The binder covers a stretch of β-strands and adjoining loops on a PorT family protein from Sphingobacteriaceae. This surface mixes small and hydrophobic side chains with several acidic ones. The binder, a 92-residue miniprotein, meets it with its first and third helices.

Target sequence: MKKVLLTICLAAATLTTFAQAPTFGIKGGVNFAKLQISAEGTDMTASSGNNTLFNAGVFVDFKFDKVSVQPGLFATAKGGKFSSNLMDDEGNALQDASAKFNLLYLQVPVNVVYHAPVTGGEFFFGAGPFVGYGISGKATANDGSSSQSEDVNFGDDGEFKTIDAGVNGIAGFKFANGFLLNLNYDLGLTNIANNSGDGRIKTRVFGISVGYQF

Starting binder sequence: GLSEEEKLLRFMGFLVHVYSKLAKLHAKIALKQIEDEEDRERARREYAEFERAAEEFENPSPEKFVKVMREYARLLRFLAEALRRERERRAQ

Predicted complex (target, then binder):
Amino acid sequence: MKKVLLTICLAAATLTTFAQAPTFGIKGGVNFAKLQISAEGTDMTASSGNNTLFNAGVFVDFKFDKVSVQPGLFATAKGGKFSSNLMDDEGNALQDASAKFNLLYLQVPVNVVYHAPVTGGEFFFGAGPFVGYGISGKATANDGSSSQSEDVNFGDDGEFKTIDAGVNGIAGFKFANGFLLNLNYDLGLTNIANNSGDGRIKTRVFGISVGYQF
Amino acid sequence: GLSEEEKLLRFMGFLVHVYSKLAKLHAKIALKQIEDEEDRERARREYAEFERAAEEFENPSPEKFVKVMREYARLLRFLAEALRRERERRAQ
Repeated sequence: MKKVLLTICLAAATLTTFAQAPTFGIKGGVNFAKLQISAEGTDMTASSGNNTLFNAGVFVDFKFDKVSVQPGLFATAKGGKFSSNLMDDEGNALQDASAKFNLLYLQVPVNVVYHAPVTGGEFFFGAGPFVGYGISGKATANDGSSSQSEDVNFGDDGEFKTIDAGVNGIAGFKFANGFLLNLNYDLGLTNIANNSGDGRIKTRVFGISVGYQF
Repeated sequence: GLSEEEKLLRFMGFLVHVYSKLAKLHAKIALKQIEDEEDRERARREYAEFERAAEEFENPSPEKFVKVMREYARLLRFLAEALRRERERRAQ
């Protein structure tokens, strides 16, 4: 009798262990990106306008009951927009002049995620650190009839530092069939301005994405 | 720590740095599109006036910051007007 009960318990534990095997997913969507400007030692800040960009990537979900650890790898576009309203000598509005920065990062967030099951799926909420590695950058000026772009470089001789690090937060809903809806926010904590003395530029990115977890 | 005036001037100094980068970007891109030599020469002069104002901010003051921002707006206005004239010339 005891040996049969032990065998059943070990089999159930083994099946439970296999049922908790890591899963993976993909997600992608739109980013609403801004750059926050400040100077070290002050509480004064200015924010760029929004630049609408994208994100896409993969993640792995190591779930332990209602909590998981979720590393990912994303192509995440960040940046901001700087606009000026212009008028001619007669006070008539001219086309607005703008400069947009599109900074593409290869980014690794590692989130701790809480899962709240309901009928038909689960809500999820998570946060964790991220590290992003800048891989390409572009600045686009739009003034009147056309727009033109210039490359923006990362690294020691570039306009921006290569590393962007901070905190990522996510919230969303995963349907029982594996489809998911996701909101994310990247709060950049490191300065990405290169050769800026006391000047600081930090990333702020809000994203909306859809995905599938296999 | 820093006085409130020192904090303000430090923040303004970085804003001048940022707007100097933006001015350079706008001027560089506009000069790729403007073919008229008179407009090109005027664009270079307007950019030089902005740069002079930004250089004067090395000895910072709020009055100099206003001058930098005024020269920035003047530069962008001229570039927009020059691009409009270029479009009109191409349409003829």

All structures and effects on binding described here are computed, not measured. Each step alters the best design so far, and its changes are carried forward only where stated.

## Step 1: F14E/L25Y/E81L

In the binder's first helix, Phe14 lies against target Ile37, Ser196 and Gly199 to Ile201, and Leu25 against Ala139 and Glu150. Binder Glu81, in the third helix, sits near the like-charged target Asp89. With all three replaced, predicted binding is about the same. Glu14 keeps only target Ile37 and Gly199, Tyr25 adds Phe101, Val152 and Glu159, and Leu81 meets Asp88 and Leu94. Gains and losses may cancel.

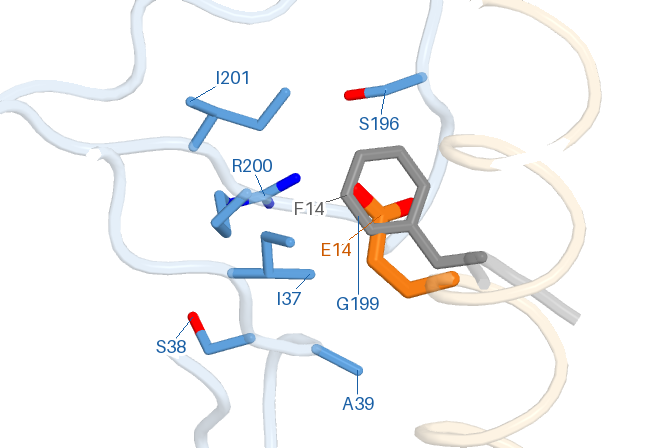
F14E near target Ile37 and Gly199, with the old side chain gray, the new one orange and target residues blue. These views use one predicted model apiece and draw its polar contacts as dashes; the text goes by what most predictions agree on, which may be fewer bonds.

## Step 2: F11T

Binder Phe11, which rests on target Ser38, Met44, Thr45 and Ala46, becomes threonine. The modelled interaction gets much weaker, and the binder cannot be placed reliably. A small, polar side chain probably cannot cover this loop as the ring does.

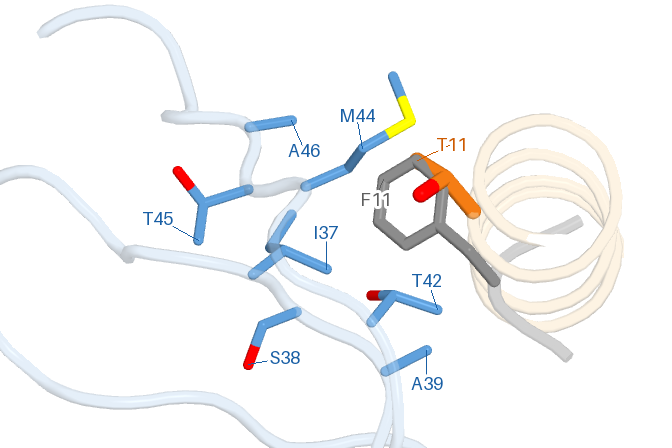
F11T beside target Ser38, Met44, Thr45 and Ala46.

## Step 3: I29M

Methionine replaces binder Ile29, which touches target Ala141, Gln148 and Glu150. Predicted binding hardly moves. Met29 loses Glu150 but keeps the other two, and binder Leu25 now reaches target Ala141, so hydrophobic coverage appears similar.

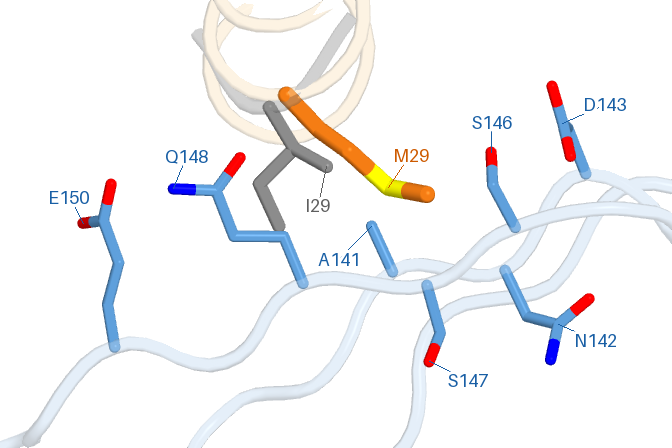
I29M with target Ala141, Gln148 and Glu150.

## Step 4: L25Y

Binder Leu25, against target Ala139 and Glu150, becomes tyrosine, this time alone. The change is predicted to strengthen binding and is carried forward. Tyr25 keeps both partners, extends to target Val152 and Glu159, and hydrogen-bonds to the latter. A ring tipped with a hydroxyl likely suits this partly hydrophobic, partly acidic patch. The other changes in step 1 apparently offset that benefit.

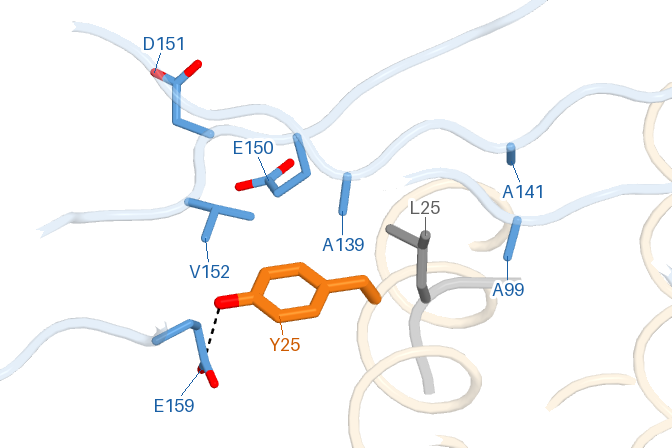
L25Y among target Ala139, Glu150, Val152 and Glu159.

## Step 5: L22A

Binder Leu22, in contact with target Phe82, Ala99 and Phe101, is cut back to alanine. The modelled interaction stays about as strong. Ala22 retains only Phe82, but binder Tyr25 and Tyr72 pick up target Phe101 and Phe82 respectively, which may compensate.

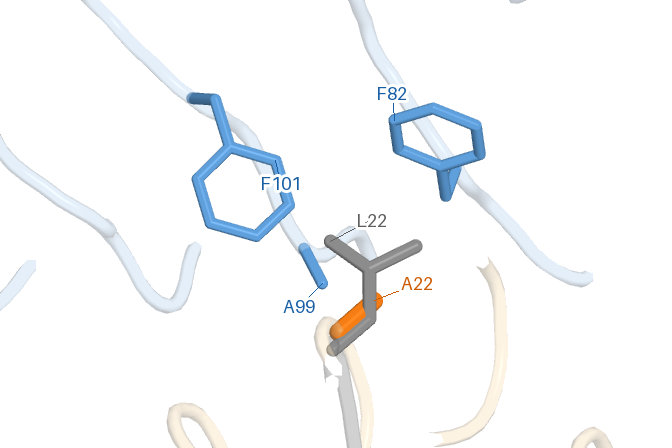
L22A facing target Phe82, Ala99 and Phe101.

## Step 6: F14N/Q33N/E81W

Asparagines replace binder Phe14, on the target patch around Ile37 and Ile201, and binder Gln33, on target Gln148. Binder Glu81, now without a steady partner, becomes tryptophan. The combination is predicted to weaken binding greatly and yields no dependable complex. Lost hydrophobic contact at position 14 could contribute, but no single change can be blamed.

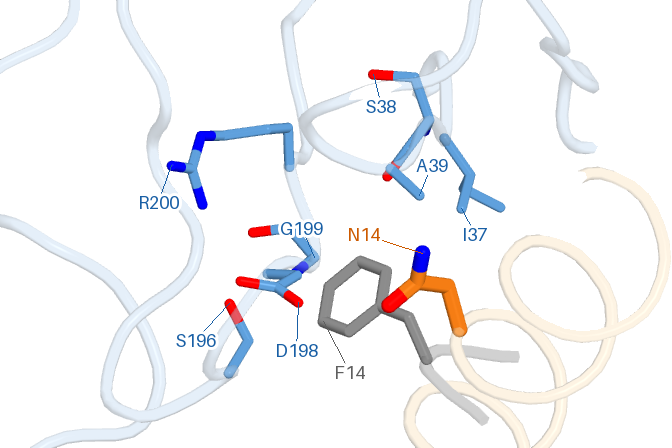
F14N near target Ile37, Ser196 and Gly199.

## Step 7: K7L

Leucine replaces binder Lys7, which leans on Thr42 in a target loop. Predicted binding becomes far weaker, and the binder's position is uncertain. The lysine's charge may suit a loop that also carries target Asp43, but the Thr42 contact alone does not explain so large a loss.

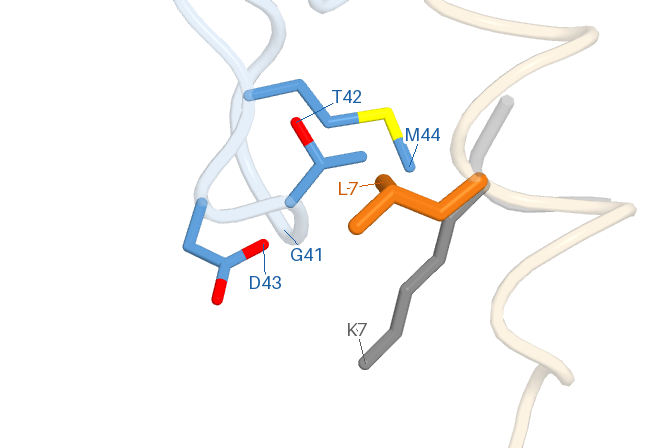
K7L, overlaid on the earlier design's pose, beside target Thr42 and Asp43.

## Step 8: F14I/K32H/R84A

Before these changes, binder Phe14 covers the target's Ile37 patch, Lys32 forms a salt bridge with target Glu150, and Arg84 hydrogen-bonds to the backbone of target Asp143. Replacing them makes the modelled interaction much weaker, with no trustworthy bound arrangement. A poorly fitting branched side chain, the loss of polar links, or both could be responsible.

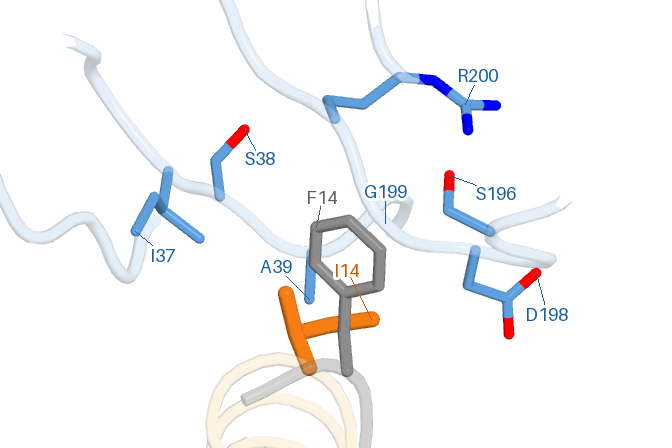
F14I with target Ile37, Gly199 and Arg200.

## Step 9: H26N

Binder His26, which sits against target Ala141, becomes asparagine. The modelled interaction gets stronger, making this the best design so far. Asn26 keeps Ala141 and hydrogen-bonds to the backbone of target Thr140. That bond to the strand may outweigh the contacts that binder Ala80 and Arg87 lose with target Asp143 and Ser146.

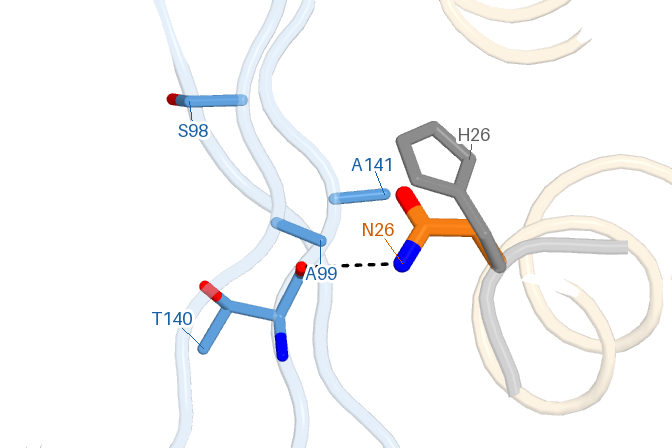
H26N beside target Thr140 and Ala141.

## Step 10: F14A/L22A/N26F

Alanines replace binder Phe14, on the target's Ile37 patch, and binder Leu22, on target Phe82, Ala99 and Phe101. Binder Asn26, bonded to target Thr140, becomes phenylalanine. Together they are predicted to strengthen binding, and all three are kept.

Phe26 spreads over target Ala97, Ser98, Ala99, Ala141 and Asn142, whose small side chains plausibly leave room for a flat ring. Ala22 holds only target Phe82, and Ala14 merely grazes its patch, while binder Arg10, His17 and Val18 gain contacts with target Glu40, Ser196 and Ile37 respectively. The alanines may let the helix settle differently, although the contributions cannot be separated.

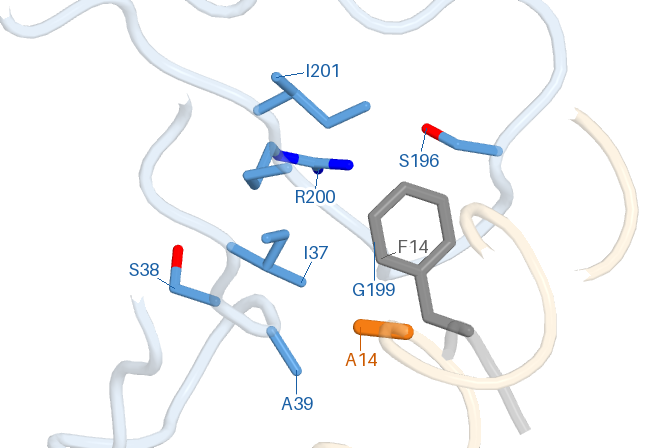
F14A near target Ile37, Ser38, Ala39 and Gly199.

## Step 11: K24E

This change reverses the charge of binder Lys24, which forms a salt bridge with target Glu159. Predicted binding is essentially unchanged. Glu24 finds no stable partner, and binder Lys21 loses contacts with target Phe101, Phe160 and the Glu159 backbone. The bridge seems to contribute little, as is common for charge pairs exposed to water.

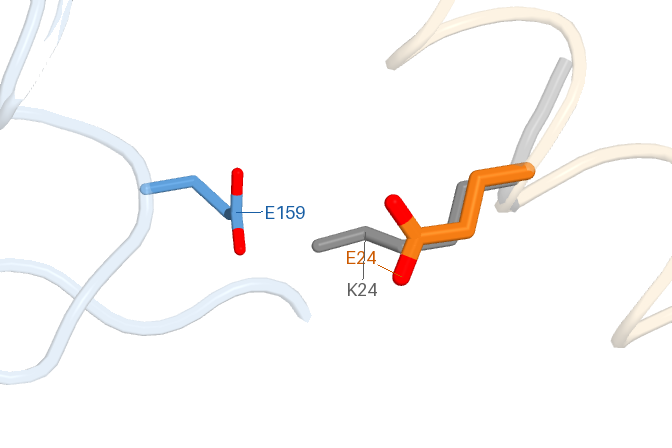
K24E and target Glu159.

## Step 12: K32H

Histidine replaces binder Lys32, the salt-bridge partner of target Glu150. The modelled interaction holds roughly steady. His32 hydrogen-bonds to the same glutamate, apparently an adequate substitute. This points toward F14I or R84A in step 8, though the surrounding design has since changed.

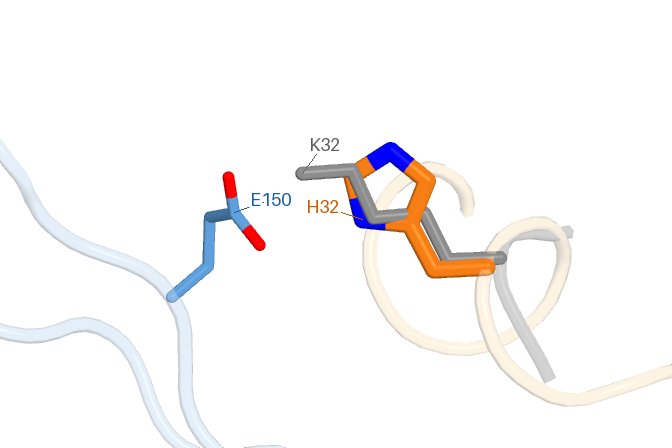
K32H and target Glu150.

## Step 13: F26Y

A hydroxyl is added to binder Phe26, which spans target Ala97 to Ala99, Ala141 and Asn142. Little difference in binding is predicted. Tyr26 gives up Ala97 and bonds to the Asn142 backbone, while binder Arg87 bonds to target Ser145. The shared ring probably matters more than the hydroxyl.

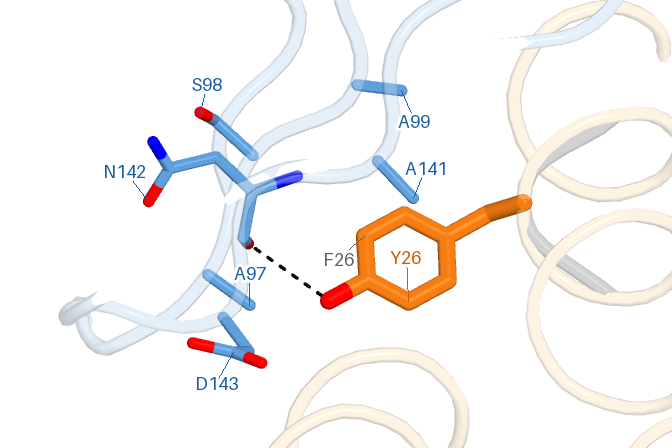
F26Y over target Ser98, Ala99, Ala141 and Asn142.

## Step 14: K24N/I29W/Y72W

Binder Lys24 pairs with target Glu159, Ile29 nestles against target Thr140, Ala141 and Gln148 to Glu150, and Tyr72 touches target Phe82 and bonds to its backbone. Substituting all three is predicted to weaken binding sharply. Trp29 keeps only target Ala141 and Gln148, hydrogen-bonding to the latter, and Trp72 shifts to target Ser83 and Ser84. Asn24 has no steady partner, and binder Lys21 also loses its bridge to Glu159. Since step 11 tolerates losing Lys24, the bulky tryptophans are the likelier cause.

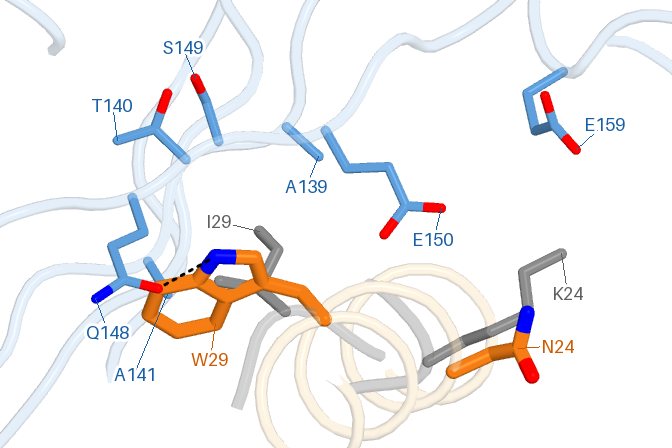
I29W and K24N with target Ala141, Gln148, Glu150 and Glu159.

## Step 15: R10K

Binder Arg10, which bonds to the backbone of target Glu40 and forms a salt bridge with target Asp198, becomes lysine. Modelled binding remains comparable. Lys10 reproduces both interactions, suggesting that either long, positive side chain serves.

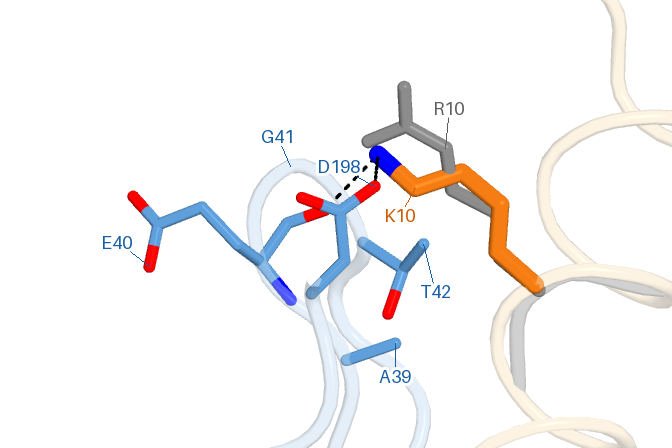
R10K with target Glu40 and Asp198.

## Step 16: R77K

In the third helix, lysine replaces binder Arg77, which now rests on target Leu94. The change is predicted to be about neutral. Lys77 only brushes target Ser84, so the Leu94 contact appears dispensable.

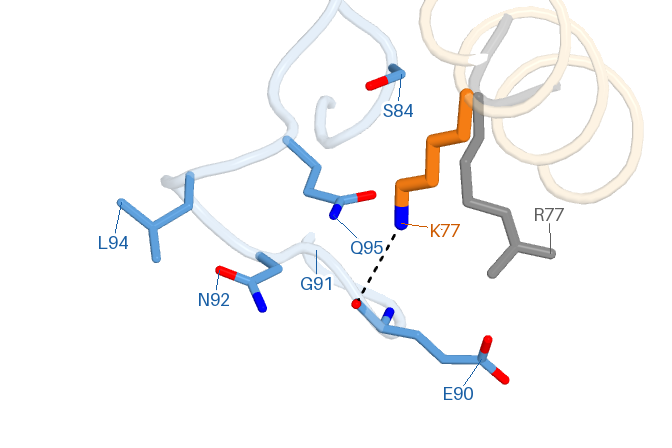
R77K near target Ser84 and Leu94.

## Step 17: L76I

Binder Leu76, against target Ser84, Ala97 and Ser98, becomes its isomer isoleucine. The modelled interaction gets neither clearly stronger nor weaker. Ile76 loses only Ser98 and presumably fills much the same space.

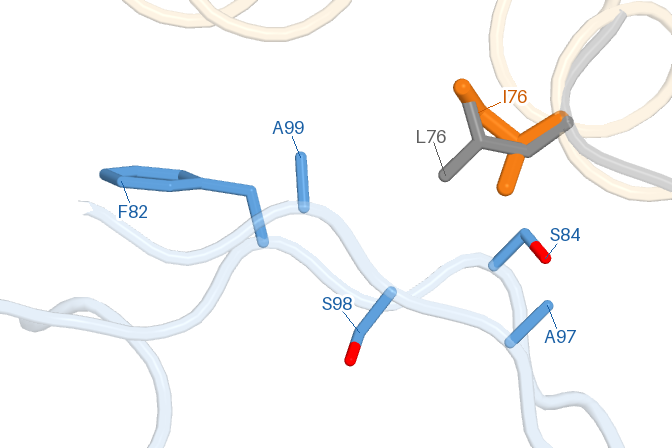
L76I facing target Ser84, Ala97 and Ser98.

## Step 18: K32N

The shorter, uncharged asparagine replaces binder Lys32 opposite its salt-bridge partner, target Glu150. Predicted binding stays much the same. Asn32 scarcely reaches the glutamate, and binder Ala73 leaves target Leu86. The bridge may be redundant because binder Lys28 also pairs with Glu150.

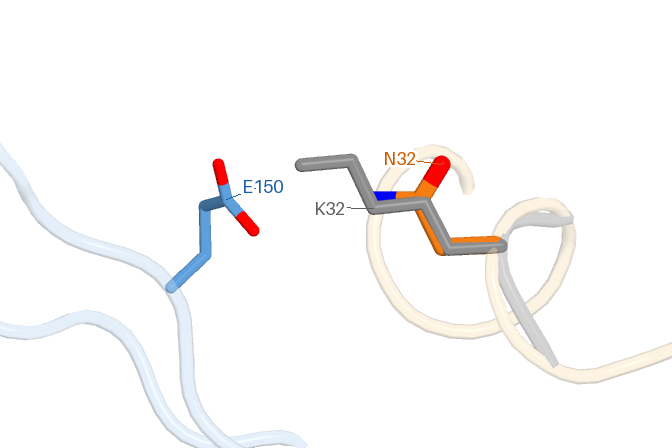
K32N and target Glu150.

## The resulting design

The best design overall comes from step 10 and carries F14A/L22A/L25Y/H26F relative to the start. It is predicted to bind far more strongly, with a confidently modelled interface.

Final binder sequence: GLSEEEKLLRFMGALVHVYSKAAKYFAKIALKQIEDEEDRERARREYAEFERAAEEFENPSPEKFVKVMREYARLLRFLAEALRRERERRAQ

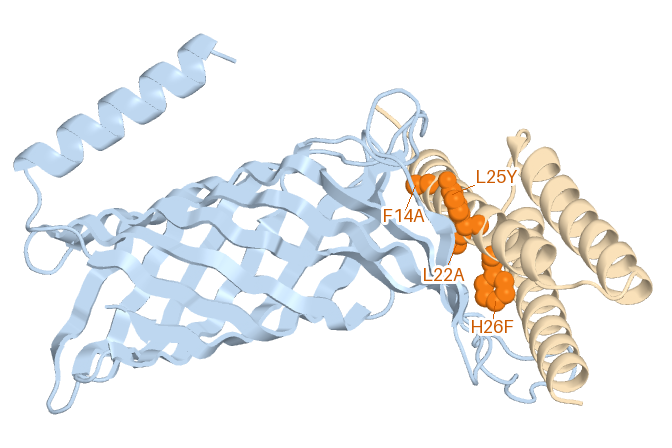
The whole final complex, with the target pale blue, the binder pale orange and side chains that differ from the start as orange spheres.

## What this target wants from a binder

The predictions favor aromatic side chains at three places on the binder's first helix. Phe11 covers the target loop around Met44, and Tyr25 reaches target Val152 while bonding to Glu159. Phenylalanine or tyrosine at position 26 lies across target Ala99 and Ala141, although the gain with Phe26 is seen only alongside Ala14 and Ala22. The models also favor keeping binder Lys7, and accept arginine or lysine at position 10, opposite target Asp198, and medium-sized hydrophobic residues at 29 and 76.

Binder positions 22, 24, 32 and 77 tolerate the single changes tried, so the salt bridges from 24 and 32 appear individually optional. Position 14 can be as small as alanine, but is only ever changed in combination. The clearest things to avoid are threonine at 11 and leucine at 7. The predictions also disfavor the combinations that bring tryptophans to 29 and 72, or asparagine or isoleucine to 14, the last together with the loss of binder Arg84 beside target Asp143.